A glycine sits at the middle of this site on PduH, a protein from Bacillales, in a loop that follows a run of glutamates. With no side chain of its own, it offers a binder only backbone. The binder here was a helical miniprotein of 79 residues. Every structure and binding outcome below came from prediction, and none was measured.

Target sequence: MKQSEVYVPIYVSDTVNQLLIKEICAGLEEEGVPYVCKHLAEETIRFTSLRVTIVVKRTNEIAIFHEKLPDRAYLIEKDLNGRKAGQNAARMVKGQPLVIEEE

Starting binder: GVNLDEMSVEELIEFLKELIRKGKLSKRARRRGKKSVEIFEKALENVKEEGPKMLEFFKSLRRASKRFAKRLIKEIEAQ

Modelled complex:
Amino acid sequence: MKQSEVYVPIYVSDTVNQLLIKEICAGLEEEGVPYVCKHLAEETIRFTSLRVTIVVKRTNEIAIFHEKLPDRAYLIEKDLNGRKAGQNAARMVKGQPLVIEEE
Amino acid sequence: GVNLDEMSVEELIEFLKELIRKGKLSKRARRRGKKSVEIFEKALENVKEEGPKMLEFFKSLRRASKRFAKRLIKEIEAQ
């Protein structure tokens, strides 16, 4: 029997600064959610059993999607705060209040 | 003190359960911790069934478990 994948996939464009990705990962780690980084150009974007997917097409934009939200309802982190983006994605997985506004 | 770097993922998960059970945490922090433990247990099950091909995922699971434990310890100490 196949097991459901239990992580947040992070689809990253080859042009994105690795420091930003490291910060996103740290945010997920701080909130206790595992993740897998994937190459955006090599894979079809999809959801796992955690129902949250992160896509980073370019260095100034981090998009967070939830499978149960409308297709165009997502968070875009401006000012490249990767740590907050990871925290918010993790909280979305756990159904907790998002960390917004204080930025 | 506790040395998280010497714990296996399984030991970290059990440690987290004890922190949540015994620690002075707010209701919100306790709920957050319980959800993360549930995720970690399911993730560990996923890694065990897929074996070596899940190496990067296992590393992620270990980092998340350790970092979240550090976060919970800080929250307990701040009470």
């Amino acid at each position: 029997m196949k097991q459901s994948e239990v992580y947040v996939p992070i689809y990253v464009s080859d042009t994105v600064n690795q420091l930003l990705i490291k910060e996103i990962c740290a945010g997920l780690e701080e909130e206790g959610v595992p993740y897998v980084c994937k190459h955006l150009a090599e894979e079809t974007i999809r959801f796992t059993s955690l129902r949250v997917t992160i896509v980073v097409k370019r260095t100034n934009e981090i998009a967070i999607f939830h499978e149960k939200l409308p297709d165009r309802a997502y968070l875009i982190e401006k000012d490249l705060n990767g740590r907050k983006a990871g925290q918010n994605a993790a909280r979305m997985v756990k159904g907790q209040p998002l960390v917004i506004e204080e930025e | 003190g506790v040395n998280l770097d010497e714990m296996s993922v399984e030991e970290l998960i059990e440690f987290l359960k004890e922190l949540i059970r015994k620690g002075k945490l707010s209701k919100r922090a306790r709920r957050r911790g319980k959800k993360s433990v549930e995720i970690f247990e399911k993730a560990l099950e996923n890694v065990k069934e897929e074996g070596p091909k899940m190496l990067e995922f296992f590393k992620s699971l270990r980092r998340a478990s350790k970092r979240f434990a550090k976060r919970l310890i800080k929250e307990i100490e701040a009470q």

From its second helix, the binder set S36 and F40 against that glycine, target G32. Its third helix laid F57 on a hydrophobic patch and paired R63 and R67 with target E29. Each design added mutations to the best binder so far, which I'll call the template.

For binding to the target, P52E+F57E was predicted to be highly detrimental. Binder P52 had made no lasting contact, but F57 had rested on target V6, Y7, P34 and V36, and the variant had no reliable placement. A charge on that greasy patch was the likelier problem, although the mutations weren't separated.

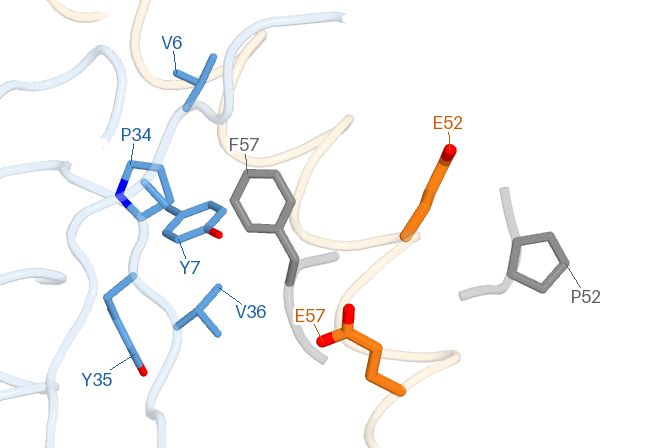
P52E+F57E overlaid on the template's pose near target V6, Y7, P34 and V36, with old side chains gray, new ones orange and target residues blue. Only one of the repeated predictions is pictured each time, with dashes for its possible hydrogen bonds; the text counts only contacts that most of the models share.

All told, the R32T+A64R variant was modelled as binding far more weakly. Binder R32, in the second helix, had touched target Q96 near the like charges of R91 and K94, while binder A64, in the third, had sat against target E29. No convincing complex emerged. Arginine might suit a nearby glutamate, but probably didn't fit in an alanine's space.

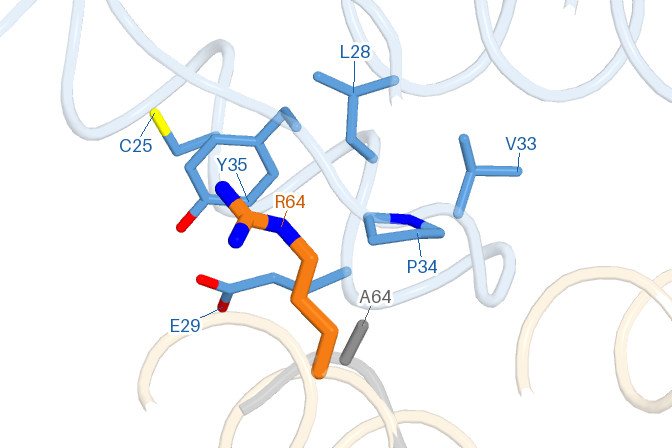
A64R overlaid on the template's pose beside target E29, P34 and Y35.

Swapping in S36N+F40H left a much weaker predicted binder. Binder S36 had hydrogen-bonded to target K94 and to the backbone of E31 and G32, while binder F40 had covered target G32 and P34. The variant's position was uncertain. Asparagine may have been too long for those bonds, or histidine too polar for that surface.

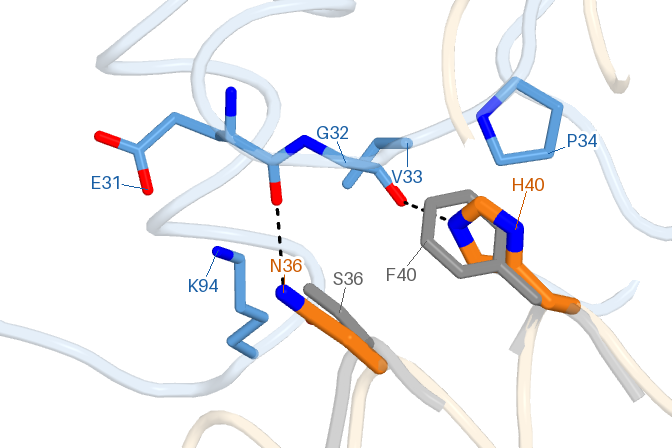
S36N+F40H with target E31, G32, P34 and K94.

The S36T+R67H variant was computed to be far weaker than the template, and it couldn't be placed with confidence. Binder R67 had lain along target A26, E29 and E30, forming a salt bridge with E29. Histidine is shorter and mostly uncharged, so it probably couldn't do that job. Threonine kept serine's hydroxyl, but its extra methyl may have crowded the target loop.

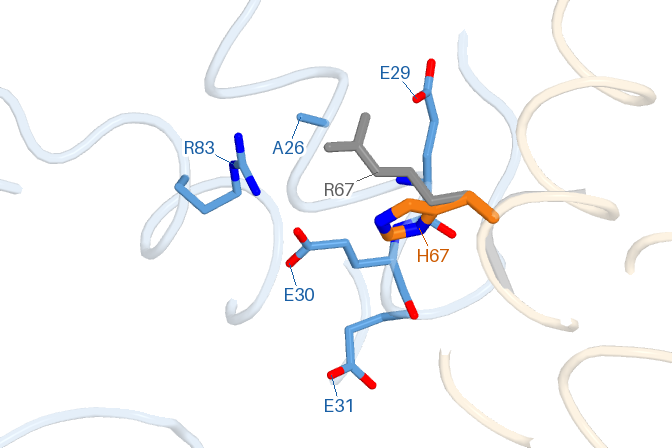
R67H overlaid on the template's pose near target A26, E29, E30 and R83.

I'd call N46L+L61I a big winner for predicted binding. In the binder's second helix, N46 had only grazed target Q3 through V6, whereas leucine settled against target S4. In the third helix, I61 skimmed target P34 just as L61 had. Closer packing or leucine's greater liking for helices may have helped, but so modest a contact change doesn't fully explain the gain. This became the template, with both mutations carried forward.

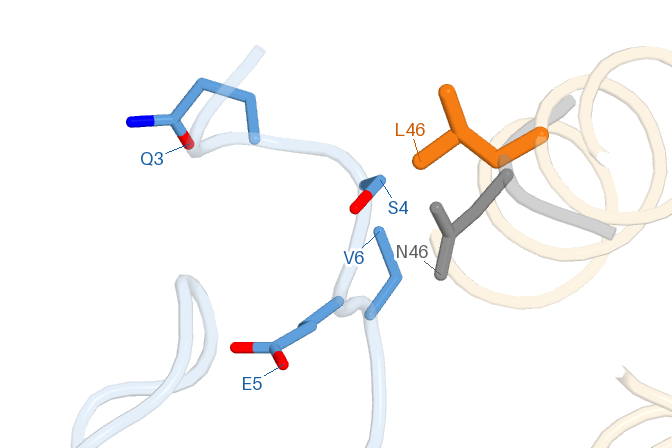
N46L beside target Q3, S4, E5 and V6.

The binder with R32Y+A43L was a much weaker predicted hit than the new template. Tyrosine removed a positive charge near target R91, which looked helpful on paper, yet no dependable pose resulted. Binder A43 had already been touching target V6, so there may have been no room for leucine.

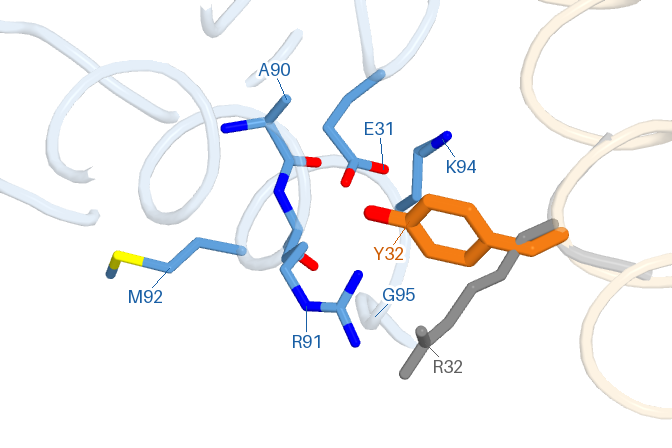
R32Y overlaid on the template's pose near target E31, R91 and K94.

For predicted binding, F40Y+R63K was strongly detrimental. Both mutations were conservative, but the complex became uncertain. Binder R63 had combined a salt bridge to target E29 with a hydrogen bond to target Y35, a double role that arginine's broad tip plays more easily than lysine's. Tyrosine may also have pushed a hydroxyl into the close fit at target G32 and P34.

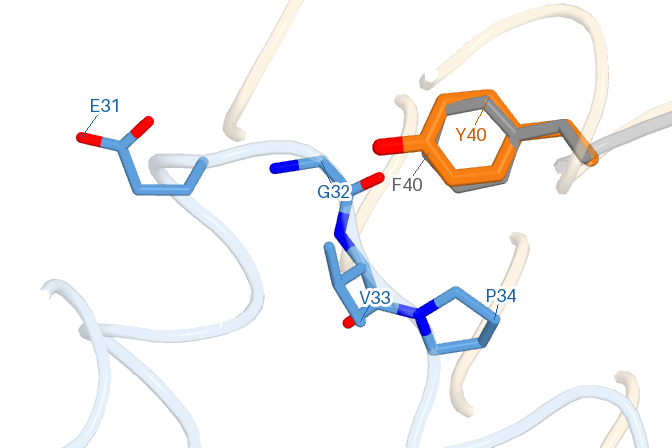
F40Y overlaid on the template's pose against target G32 and P34.

Overall, the R63K+A64F variant was expected to bind much more weakly. Binder K63 held on to neither target E29 nor Y35, and F64 leaned on target P34 and Y35 where alanine had met E29. Binder S60 lost its packing and backbone hydrogen bond with target Y35, and binder F40 came off target P34. The bulky ring plausibly wedged the surfaces apart, and a new salt bridge from binder R71 to target E30 didn't compensate.

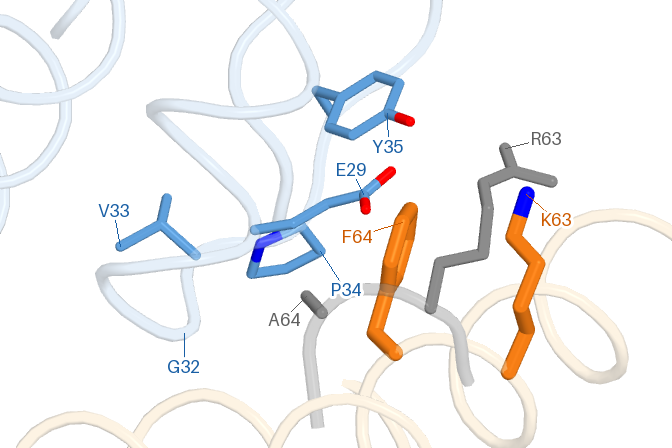
R63K+A64F with target E29, P34 and Y35.

Introducing S36Q+F68Y made the binder far weaker in the prediction, with no settled position on the target. Binder F68, in the third helix, had lain over target E31 and G32, the same residues whose backbone binder S36 had bonded to. Both mutations added bulk there, and either could have spoiled the fit.

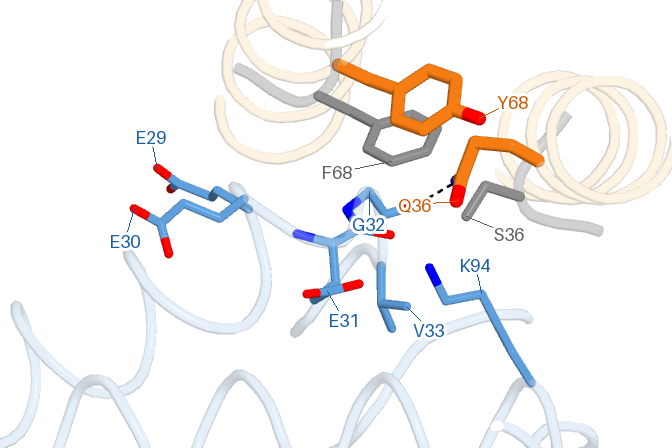
S36Q+F68Y around target E31, G32 and K94.

The I61R+R63E variant was a far weaker predicted binder than the template. Glutamate at binder position 63 kept none of arginine's contacts, as might be expected if target E29 repelled it. The binder adopted a different pose, with R61 against target F47 and hydrogen-bonded to the backbone of target H66. Those new contacts evidently didn't replace the old interface.

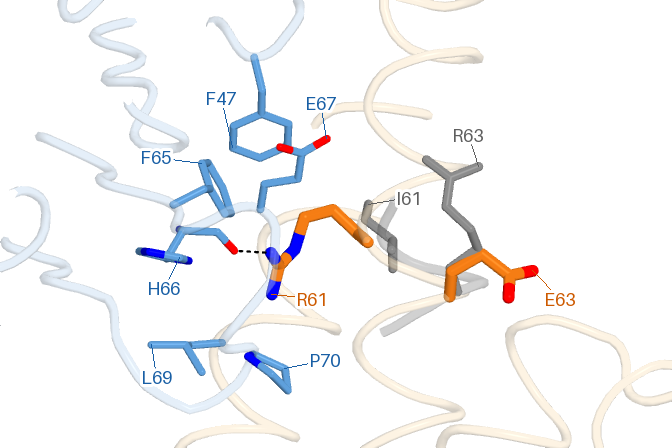
I61R+R63E near target F47 and H66, with the template overlaid on the new pose.

I'd rate S36Y+R63I a heavy loser for modelled binding. No trustworthy arrangement was found. Tyrosine put a large ring where serine had nestled against target G32, and isoleucine could supply neither the salt bridge to target E29 nor the hydrogen bond to Y35. Either change might have been enough.

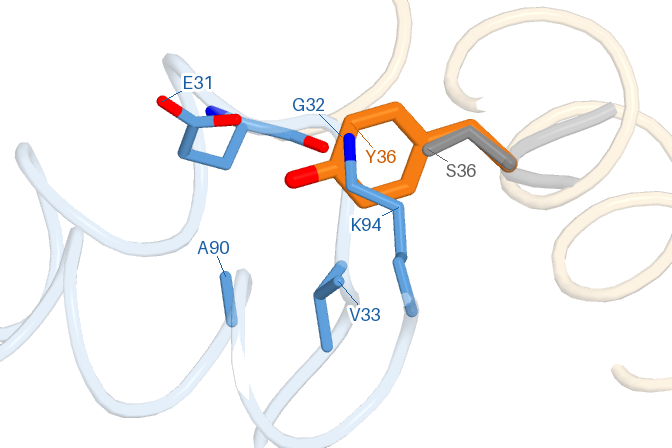
S36Y overlaid on the template's pose near target E31, G32 and K94.

With K35R+F68V, the binder was a much weaker computed hit than the template. Binder R35 lay against target K94 as the lysine had, but V68 only brushed the stretch from target E29 to G32. Binder S36 also lost its hydrogen bond to target K94, and binder I39 parted from target L50. I suspect valine was too small to stand in for the ring.

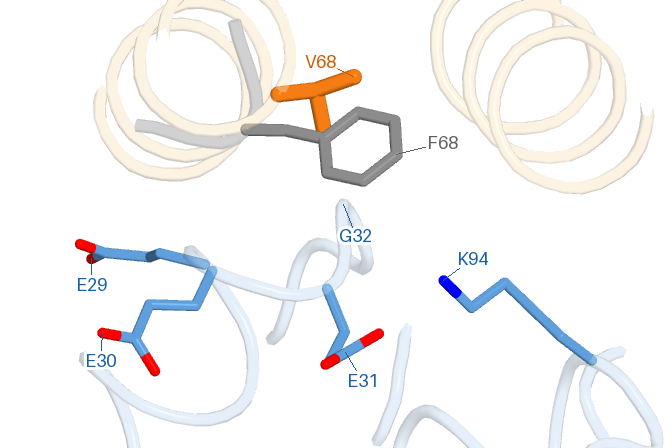
F68V beside target E29 through G32 and K94.

For binding to PduH, F40Y+F68K was predicted to be very harmful, leaving the binder's placement in doubt. The two phenylalanines had met target G32 from neighboring helices. A flat, nonpolar ring can lie close against a glycine's backbone, and adding a hydroxyl and a flexible, charged side chain probably disturbed that cover.

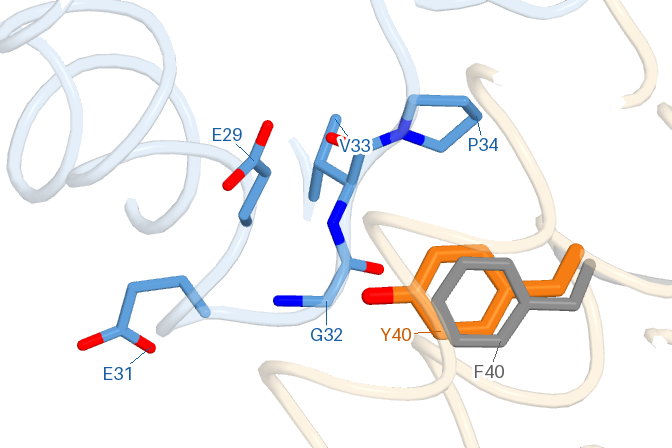
F40Y overlaid on the template's pose near target E29, G32 and P34.

All told, S36I+R71N bound far more weakly in the model, and no clear pose emerged. Isoleucine had no hydroxyl for serine's hydrogen bonds. In the template, R71 of the third helix had formed a salt bridge with target E31 and a hydrogen bond to the backbone of E30, and short, neutral asparagine was unlikely to replace it.

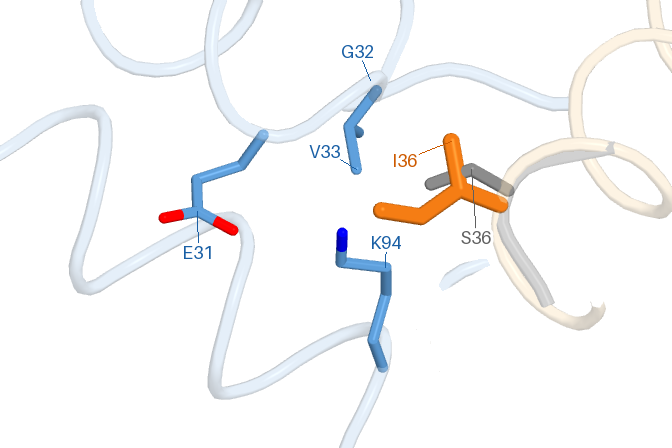
S36I overlaid on the template's pose beside target E31, G32 and K94.

Swapping in F40N+L46Y sharply weakened predicted binding. Asparagine took away the ring that had covered target G32 and P34, while tyrosine brought extra bulk to the contact with target S4. The missing ring seems the likelier cause, but there was no credible complex in which to check.

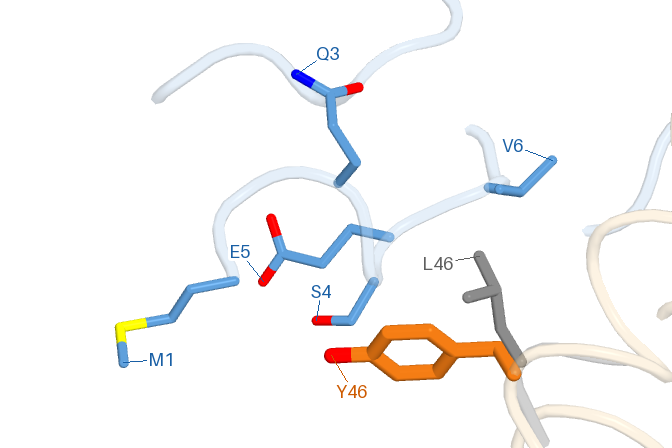
L46Y overlaid on the template's pose near target Q3 through V6.

The L46Q+R71K variant was about level with the template in predicted binding. Binder Q46 traded the contact with target S4 for packing against E5 and a hydrogen bond to the backbone of V6. Binder K71 kept the salt bridge to target E31 and touched E30, though without the backbone hydrogen bond. Both substitutes apparently found workable contacts, but the template stayed as it was.

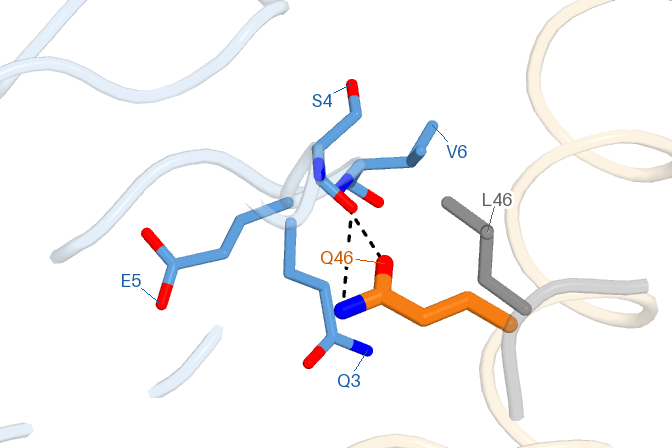
L46Q with target Q3, S4, E5 and V6.

I'd call F57L+F58K a winner for predicted binding. Binder L57 stayed on target Y7 and V36 while giving up V6 and P34, and position 58 had no consistent target contact before or after. The contacts don't explain the gain. Leucine may have sat more comfortably, or lysine may have suited the binder's own surface. Both mutations were kept.

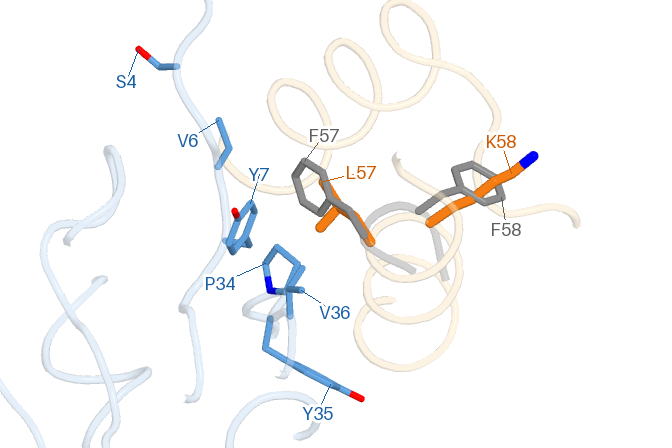
F57L+F58K near target V6, Y7, P34 and V36.

That made N46L+F57L+F58K+L61I the best design overall, with a confidently modelled interface and far better predicted binding than the start.

Final binder: GVNLDEMSVEELIEFLKELIRKGKLSKRARRRGKKSVEIFEKALELVKEEGPKMLELKKSIRRASKRFAKRLIKEIEAQ

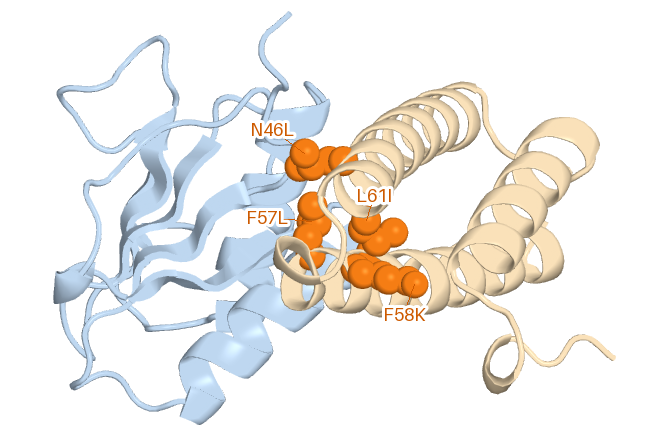
The final complex, with the target pale blue, the binder pale orange and the side chains of N46L+F57L+F58K+L61I as orange spheres.

Because mutations came in pairs, what this target wants at any single position remains an inference. Around target G32, the predictions favor a small hydrogen-bonding serine at binder position 36 and phenylalanines at 40 and 68. Facing target E29, they favor arginines at binder positions 63 and 67 with a small alanine at 64, leaving binder S60 within reach of target Y35. Binder position 57 is best kept hydrophobic for target Y7 and V36, with leucine preferred when paired with binder K58.

The edges allow more choice: leucine or glutamine at binder position 46, alongside I61, and arginine or lysine at 71 for target E31. On the binder, the predictions argue against anything larger than serine at 36, bulk at 43 or 64, more polar or smaller replacements for the rings at 40 and 68, and negative charge at 57 or 63.